Editing a minibinder against a 4-fold beta flower domain-containing protein

The target is a 4-fold beta flower domain-containing protein from Chloroflexota, possibly just one domain of it.

Target sequence: MRGLIDRKGEQIGYFVGDKLYTMDGEYTGRLEGEYIVNLAGERVWRVVGQGVYSLDQSETIGYISGAPLEHDD

Starting binder: HKTKRQIAKEVVEKNREDLERIGRKLGLSEEDIKYFKAGFAHMLVPSPDAAERFVNNLDIPEKDKETLRKIVEEYRRAVQ

Here is the predicted structure of the unmutated complex.
Amino acid sequence: MRGLIDRKGEQIGYFVGDKLYTMDGEYTGRLEGEYIVNLAGERVWRVVGQGVYSLDQSETIGYISGAPLEHDD
Amino acid sequence: HKTKRQIAKEVVEKNREDLERIGRKLGLSEEDIKYFKAGFAHMLVPSPDAAERFVNNLDIPEKDKETLRKIVEEYRRAVQ
Repeated sequence: MRGLIDRKGEQIGYFVGDKLYTMDGEYTGRLEGEYIVNLAGERVWRVVGQGVYSLDQSETIGYISGAPLEHDD
Repeated sequence: HKTKRQIAKEVVEKNREDLERIGRKLGLSEEDIKYFKAGFAHMLVPSPDAAERFVNNLDIPEKDKETLRKIVEEYRRAVQ
């Protein structure tokens, strides 16, 4: 599973394919094109490369891990 | 003495064939199957309960969910 990592370097979720899960194991959203959408299909974040941003890109939310996490495995 | 991290890795390695089969059913590439196995081990360590909820929420057949739940239970027993 690839990780969703916040600005503090903490993992806040897991991706399985395009589906996003919380650290508690709950399905909470998915990748749709260049956006992360919630379960209602509403866009909540924008993805540019590996970077994850607020919709207006005024804030950096975090990034999608490109490799397995080493320091907790 | 084994850490929880080492136990999780051993349990995942012992069950690698089932995890890889399920990863392929999820449409994952071989590289992403490696991430799936590593991520499952990572999820087990802080909370096997969270790993079980994750399994319950996967879009896979119930038989495959049962297979993954047995892996979670194997980890639980190993860390007792």

Nothing here is measured in a lab; every structure and outcome is a computer prediction.

1. Q: Binder F40 packs against target M1, and binder L58 grazes target Y21. Is F40→Q + L58→A predicted to be affinity-enhancing, affinity-reducing or affinity-neutral? A: Affinity-reducing. No reliable binding pose emerges, and the starting design remains the running best. Both edits remove hydrophobic surface, so either could be responsible.

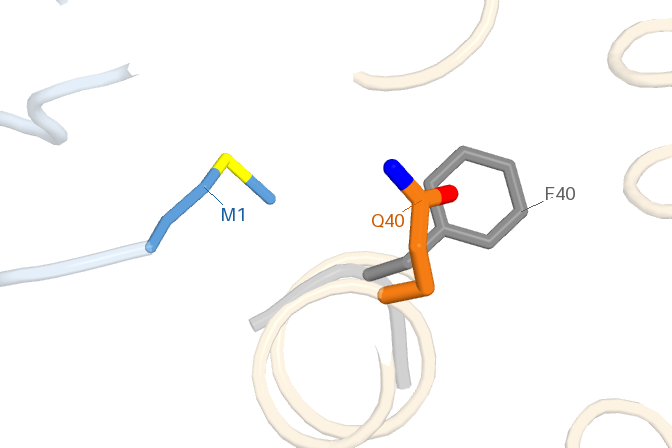
F40→Q overlaid on the earlier pose near target M1, with the old side chain gray, the new one orange and target residues blue. These views use one predicted model apiece and draw its polar contacts as dashes; the description keeps to bonds found in a majority of the models.

2. Q: Binder D32 forms a salt bridge with target R2, while binder A38 brushes target P68 and binder G39 brushes target M1 and Y14. Does predicted binding rise after D32→L + A38→S + G39→A? A: No, it falls, and the pose becomes uncertain. Leucine cannot pair with arginine's charge, though the other edits may also contribute.

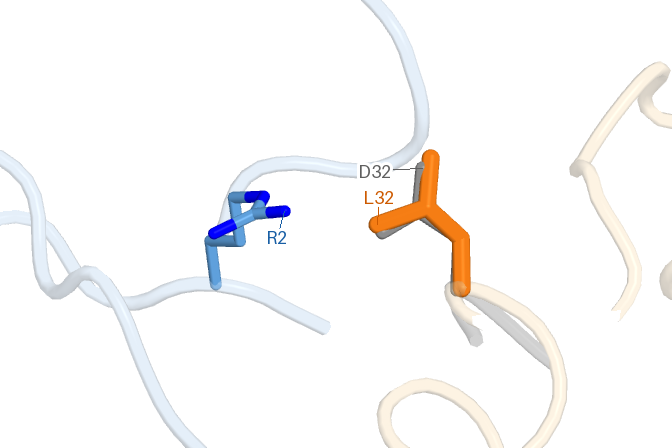
D32→L overlaid on the earlier pose near target R2.

3. Q: Binder R5 rests against target D73, binder F36 grazes target M1, and binder G39 grazes target M1 and Y14. Does R5→S + F36→W + G39→Q leave predicted binding better or worse than the running best? A: Worse. The binder cannot be placed with confidence. Larger side chains at 36 and 39 may crowd target M1, but neither is tested alone.

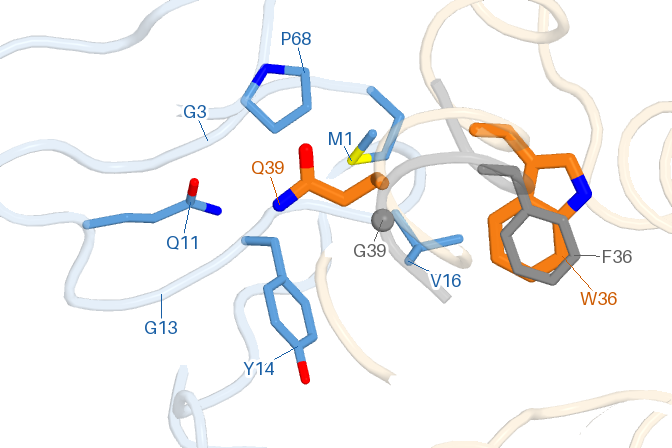
G39→Q + F36→W, with target residues including M1, Y14 and V16.

4. Q: Binder F40, in helix 2, lies against target M1. How does predicted affinity change with F40→E? A: It falls, leaving no dependable pose. This single edit suggests that a charge is a poor replacement for a greasy ring beside methionine, consistent with the polar glutamine in step 1.

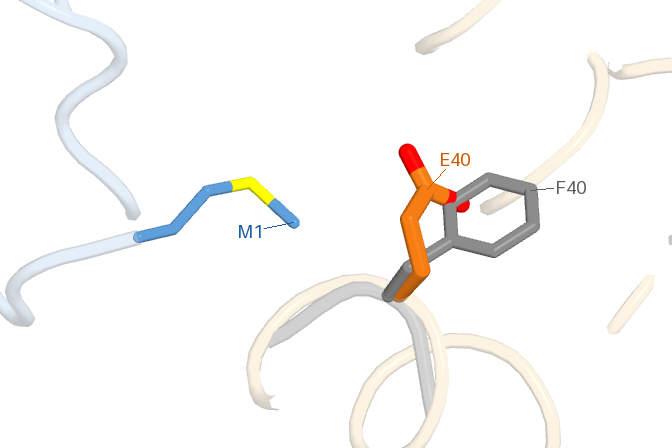
F40→E overlaid on the earlier pose near target M1.

5. Q: Binder L28 lightly touches target G17, binder G39 target M1 and Y14, and binder L58 target Y21. Does L28→K + G39→A + L58→M raise predicted binding? A: It doesn't; it lowers it, and the docking is unclear. G39→A also appears in step 2, hinting at little room there, but these faint contacts cannot settle the cause.

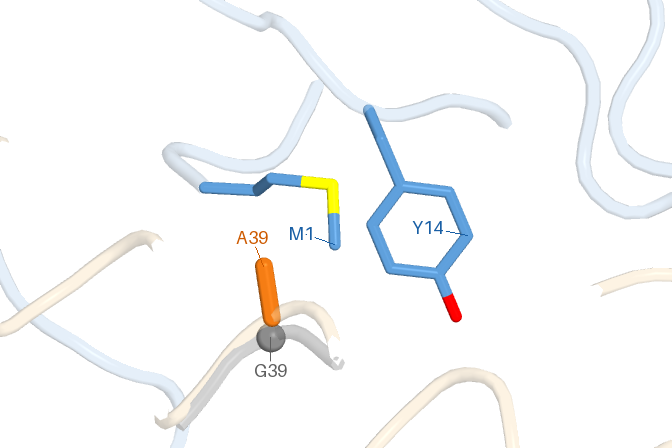
G39→A overlaid on the earlier pose near target M1 and Y14.

6. Q: Binder Y35 packs against target M1, R2, A67 and P68, hydrogen-bonds to target G66's backbone, and shares a backbone-to-backbone hydrogen bond with M1. Categorise the predicted effect of Y35→M. A: Affinity-reducing. No trustworthy pose remains. Flexible methionine probably cannot replace a broad ring whose hydroxyl also offers a hydrogen bond.

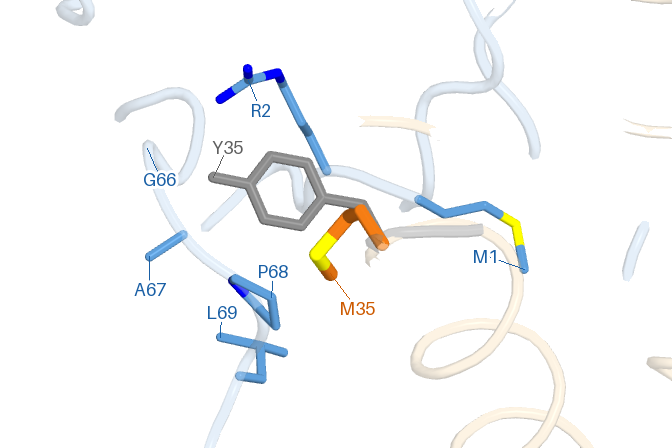
Y35→M overlaid on the earlier pose near target M1, R2 and G66 to L69.

7. Q: Binder R5 leans on target D73, and binder L28, in a loop, skims target G17. Determine whether predicted binding rises after R5→W + L28→V. A: No, it falls, with the binder's placement unresolved. Losing a positive charge near the target's acidic tail might matter, as might reshaping the binder's loop.

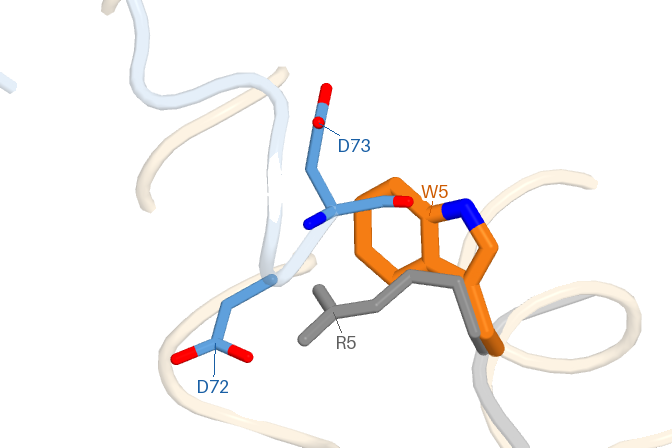
R5→W overlaid on the earlier pose near target D72 and D73.

8. Q: Binder Y35 sits against target M1, R2 and G66 to P68, and binder R53 hydrogen-bonds to target D24's backbone. Is binding predicted to be better or worse than the running best with Y35→K + R53→L? A: Worse, and no convincing pose is found. Lysine would bring positive charge near target R2, and leucine's side chain cannot hydrogen-bond. Either could hurt.

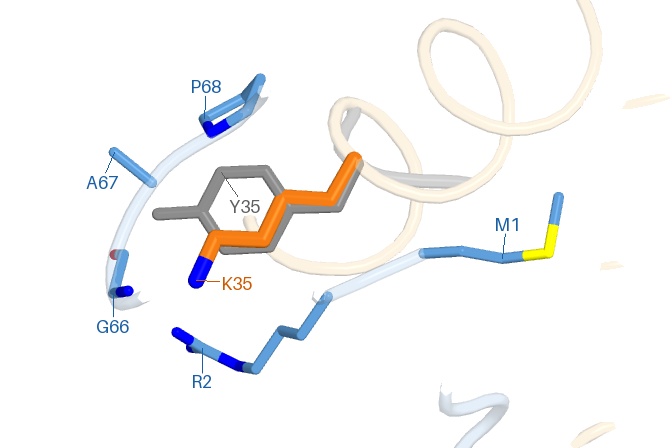
Y35→K overlaid on the earlier pose near target M1, R2 and G66 to P68.

9. Q: Binder M43, in helix 2, packs against target M1 and Y14. Describe the change in predicted affinity from M43→L. A: Predicted affinity falls, and the pose is no longer dependable. Leucine is also hydrophobic, so the problem is probably its particular shape.

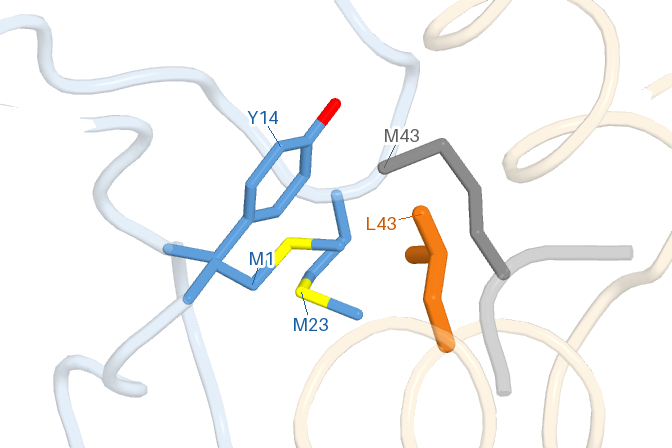
M43→L with target M1, Y14 and M23.

10. Q: Binder R5 meets target D73, binder Y35 meets target M1, R2 and G66 to P68, and binder R53 bonds to target D24's backbone. Say whether R5→Q + Y35→Q + R53→F raises predicted binding. A: It doesn't; it lowers it, leaving the arrangement uncertain. Losing the ring at 35 is a plausible cause given step 6, though all these positions touch the target.

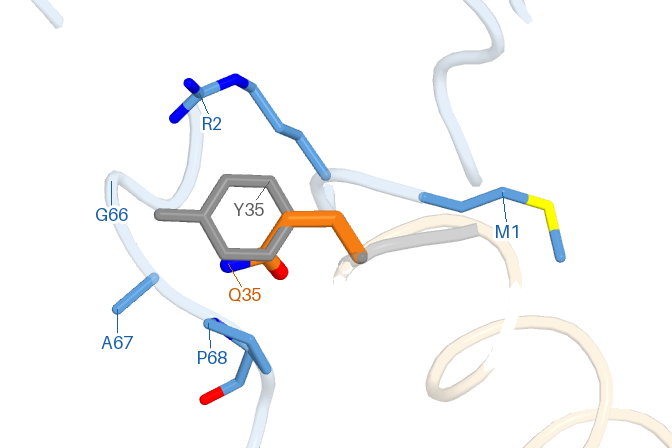
Y35→Q overlaid on the earlier pose near target M1, R2 and G66 to P68.

11. Q: Binder K9 has no lasting target contact, while binder F54, in helix 3, packs against target M1, V16 and Y21. Which category is predicted for K9→R + F54→Y? A: Affinity-reducing, with no reliable pose. The added hydroxyl may be too bulky or polar for this hydrophobic patch, although K9→R cannot be excluded.

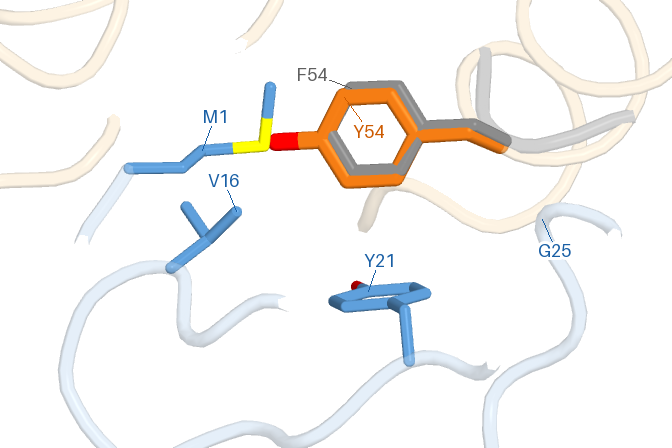
F54→Y overlaid on the earlier pose near target M1, V16, Y21 and G25.

12. Q: Binder K37 and P46, both in helix 2, make no lasting target contact. Does predicted binding rise after K37→M + P46→Y? A: Yes, it rises greatly, and both edits enter the running best. Binder Y46 now packs against target M23, while binder M37 still makes no steady contact. A ring covering methionine is the likelier explanation, but neither edit is isolated.

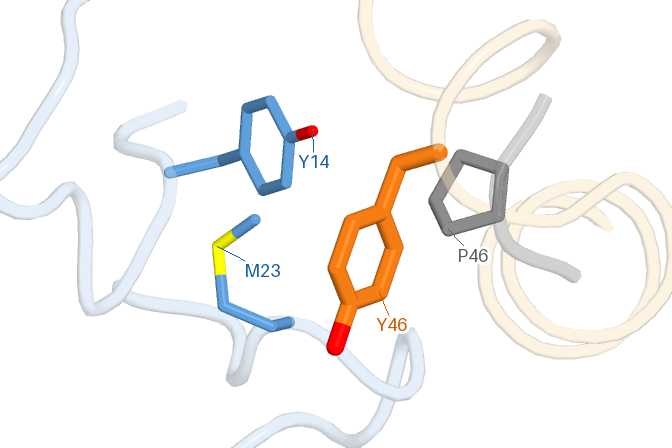
P46→Y with target Y14 and M23.

13. Q: Binder T3 grazes target D73, and binder D32 forms a salt bridge with target R2. Does T3→S + D32→Y leave predicted binding better or worse than the running best? A: Far worse, so both edits are dropped. Binder S3 has no steady contact, and binder Y32 packs against and hydrogen-bonds to R2. Elsewhere, binder F40 gains packing on target M1 and binder R53 a salt bridge to target D24. These gains apparently cannot compensate, perhaps because R2 needs a negative partner, as step 2 also suggests.

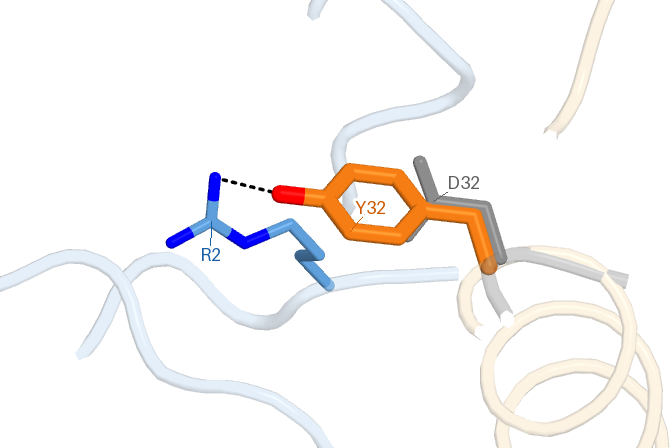
D32→Y with target R2.

14. Q: Binder Y35 packs against target M1, R2, G66 and A67, binder A38 brushes target P68, and binder R53 bonds to target D24's backbone. What happens to predicted affinity with Y35→F + A38→F + R53→K? A: It falls. Binder F35 keeps the backbone bond to M1 but stops packing on G66, binder F38 finds no steady partner, and binder K53 switches to a salt bridge with target E26. Binder H42 also loses contact with target P68 and L69, and binder F54 loses its backbone bond to target G25. The interface seems to loosen, with no single edit clearly responsible.

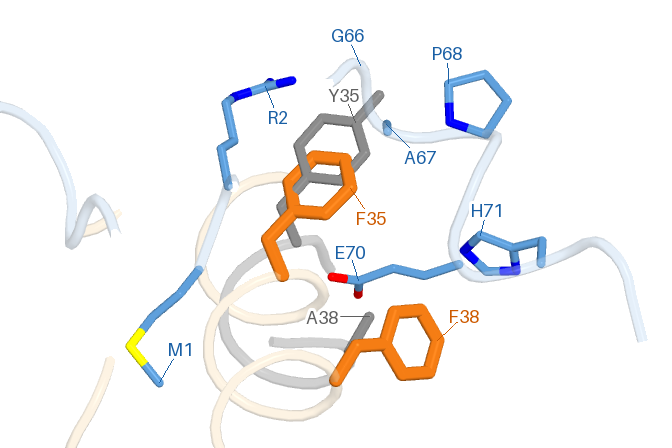
Y35→F + A38→F, with target residues including M1, R2 and G66 to P68.

15. Q: Binder E31 skims target R2, binder A38 target P68, and binder G39 target M1, Y14 and P68. Does E31→M + A38→E + G39→E raise predicted binding? A: It doesn't; it lowers it sharply, and no credible pose survives. Glutamates at 38 and 39 probably push bulk and charge against a largely nonpolar surface, while R2 loses an acidic neighbour.

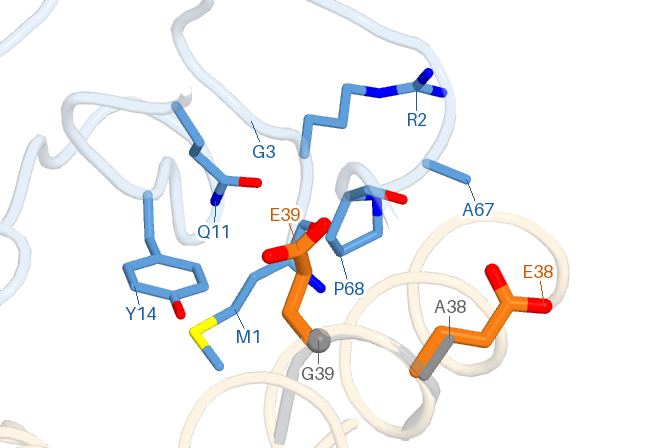
G39→E + A38→E overlaid on the earlier pose, with target residues including M1, Y14 and P68.

16. Q: Binder K25 has no steady contact, and binder D59 grazes target K19. Binder F54 packs against target M1, V16, Y21 and G25, with a backbone bond to G25. Categorise the predicted effect of K25→V + F54→L + D59→N. A: Affinity-enhancing, and all three edits join the running best. Binder L54 keeps that packing without the backbone bond, binder V25 has no steady contact, and binder N59 still grazes K19. Binder L26 and L58 now pack against target V16. The smaller leucine may let them settle closer, though the edits are only tested together.

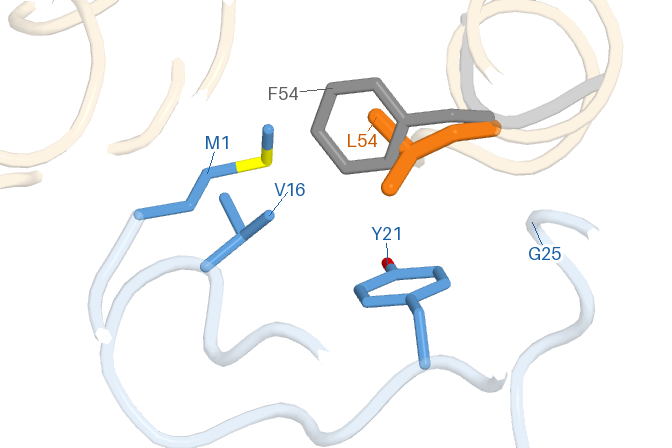
F54→L with target M1, V16, Y21 and G25.

17. Q: Binder M43 rests against target M1 and Y14. Determine whether predicted binding rises after M43→I. A: Yes, it rises, and the edit is kept. Binder I43 retains both contacts, and its backbone gains a hydrogen bond to Y14. Isoleucine branches nearer the backbone than leucine and may fit better for that reason, although step 9 tested leucine in an earlier design.

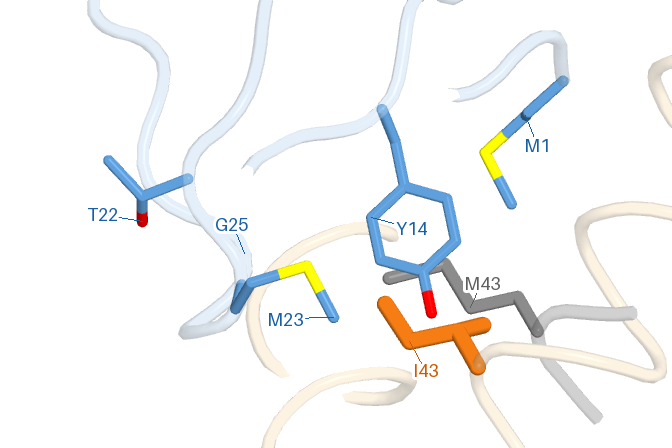
M43→I, with target residues including M1, Y14 and M23.

The overall best design carries K25→V + K37→M + M43→I + P46→Y + F54→L + D59→N. It has a confidently modelled interface and is predicted to bind far better than the start.

Final binder: HKTKRQIAKEVVEKNREDLERIGRVLGLSEEDIKYFMAGFAHILVYSPDAAERLVNNLNIPEKDKETLRKIVEEYRRAVQ

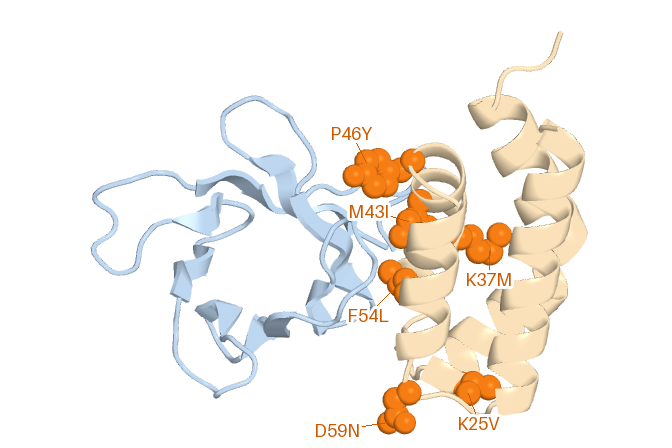
The final complex, with the target pale blue, the binder pale orange and side chains that differ from the start as orange spheres.

The predictions favor a hydrophobic cluster around target M1, built from binder Y35, F40, I43 and L54. Position 35 does best as tyrosine, 40 as a nonpolar ring and 43 as isoleucine. The favored design extends this cluster with binder Y46 on target M23 and binder L26 and L58 on target V16, though these contacts arise from combined edits.

Around the cluster, the predictions favor acidic binder E31 and D32 facing target R2. Binder H42 hydrogen-bonds to target Y14, and binder R53 and N57 to the backbone of target D24 and G25.

They argue against a charge at binder position 40, methionine at 35 and leucine at 43. With less certainty, since the edits come in groups, they also disfavor removing the acid at 32, enlarging A38 or G39, and placing tyrosine at 54.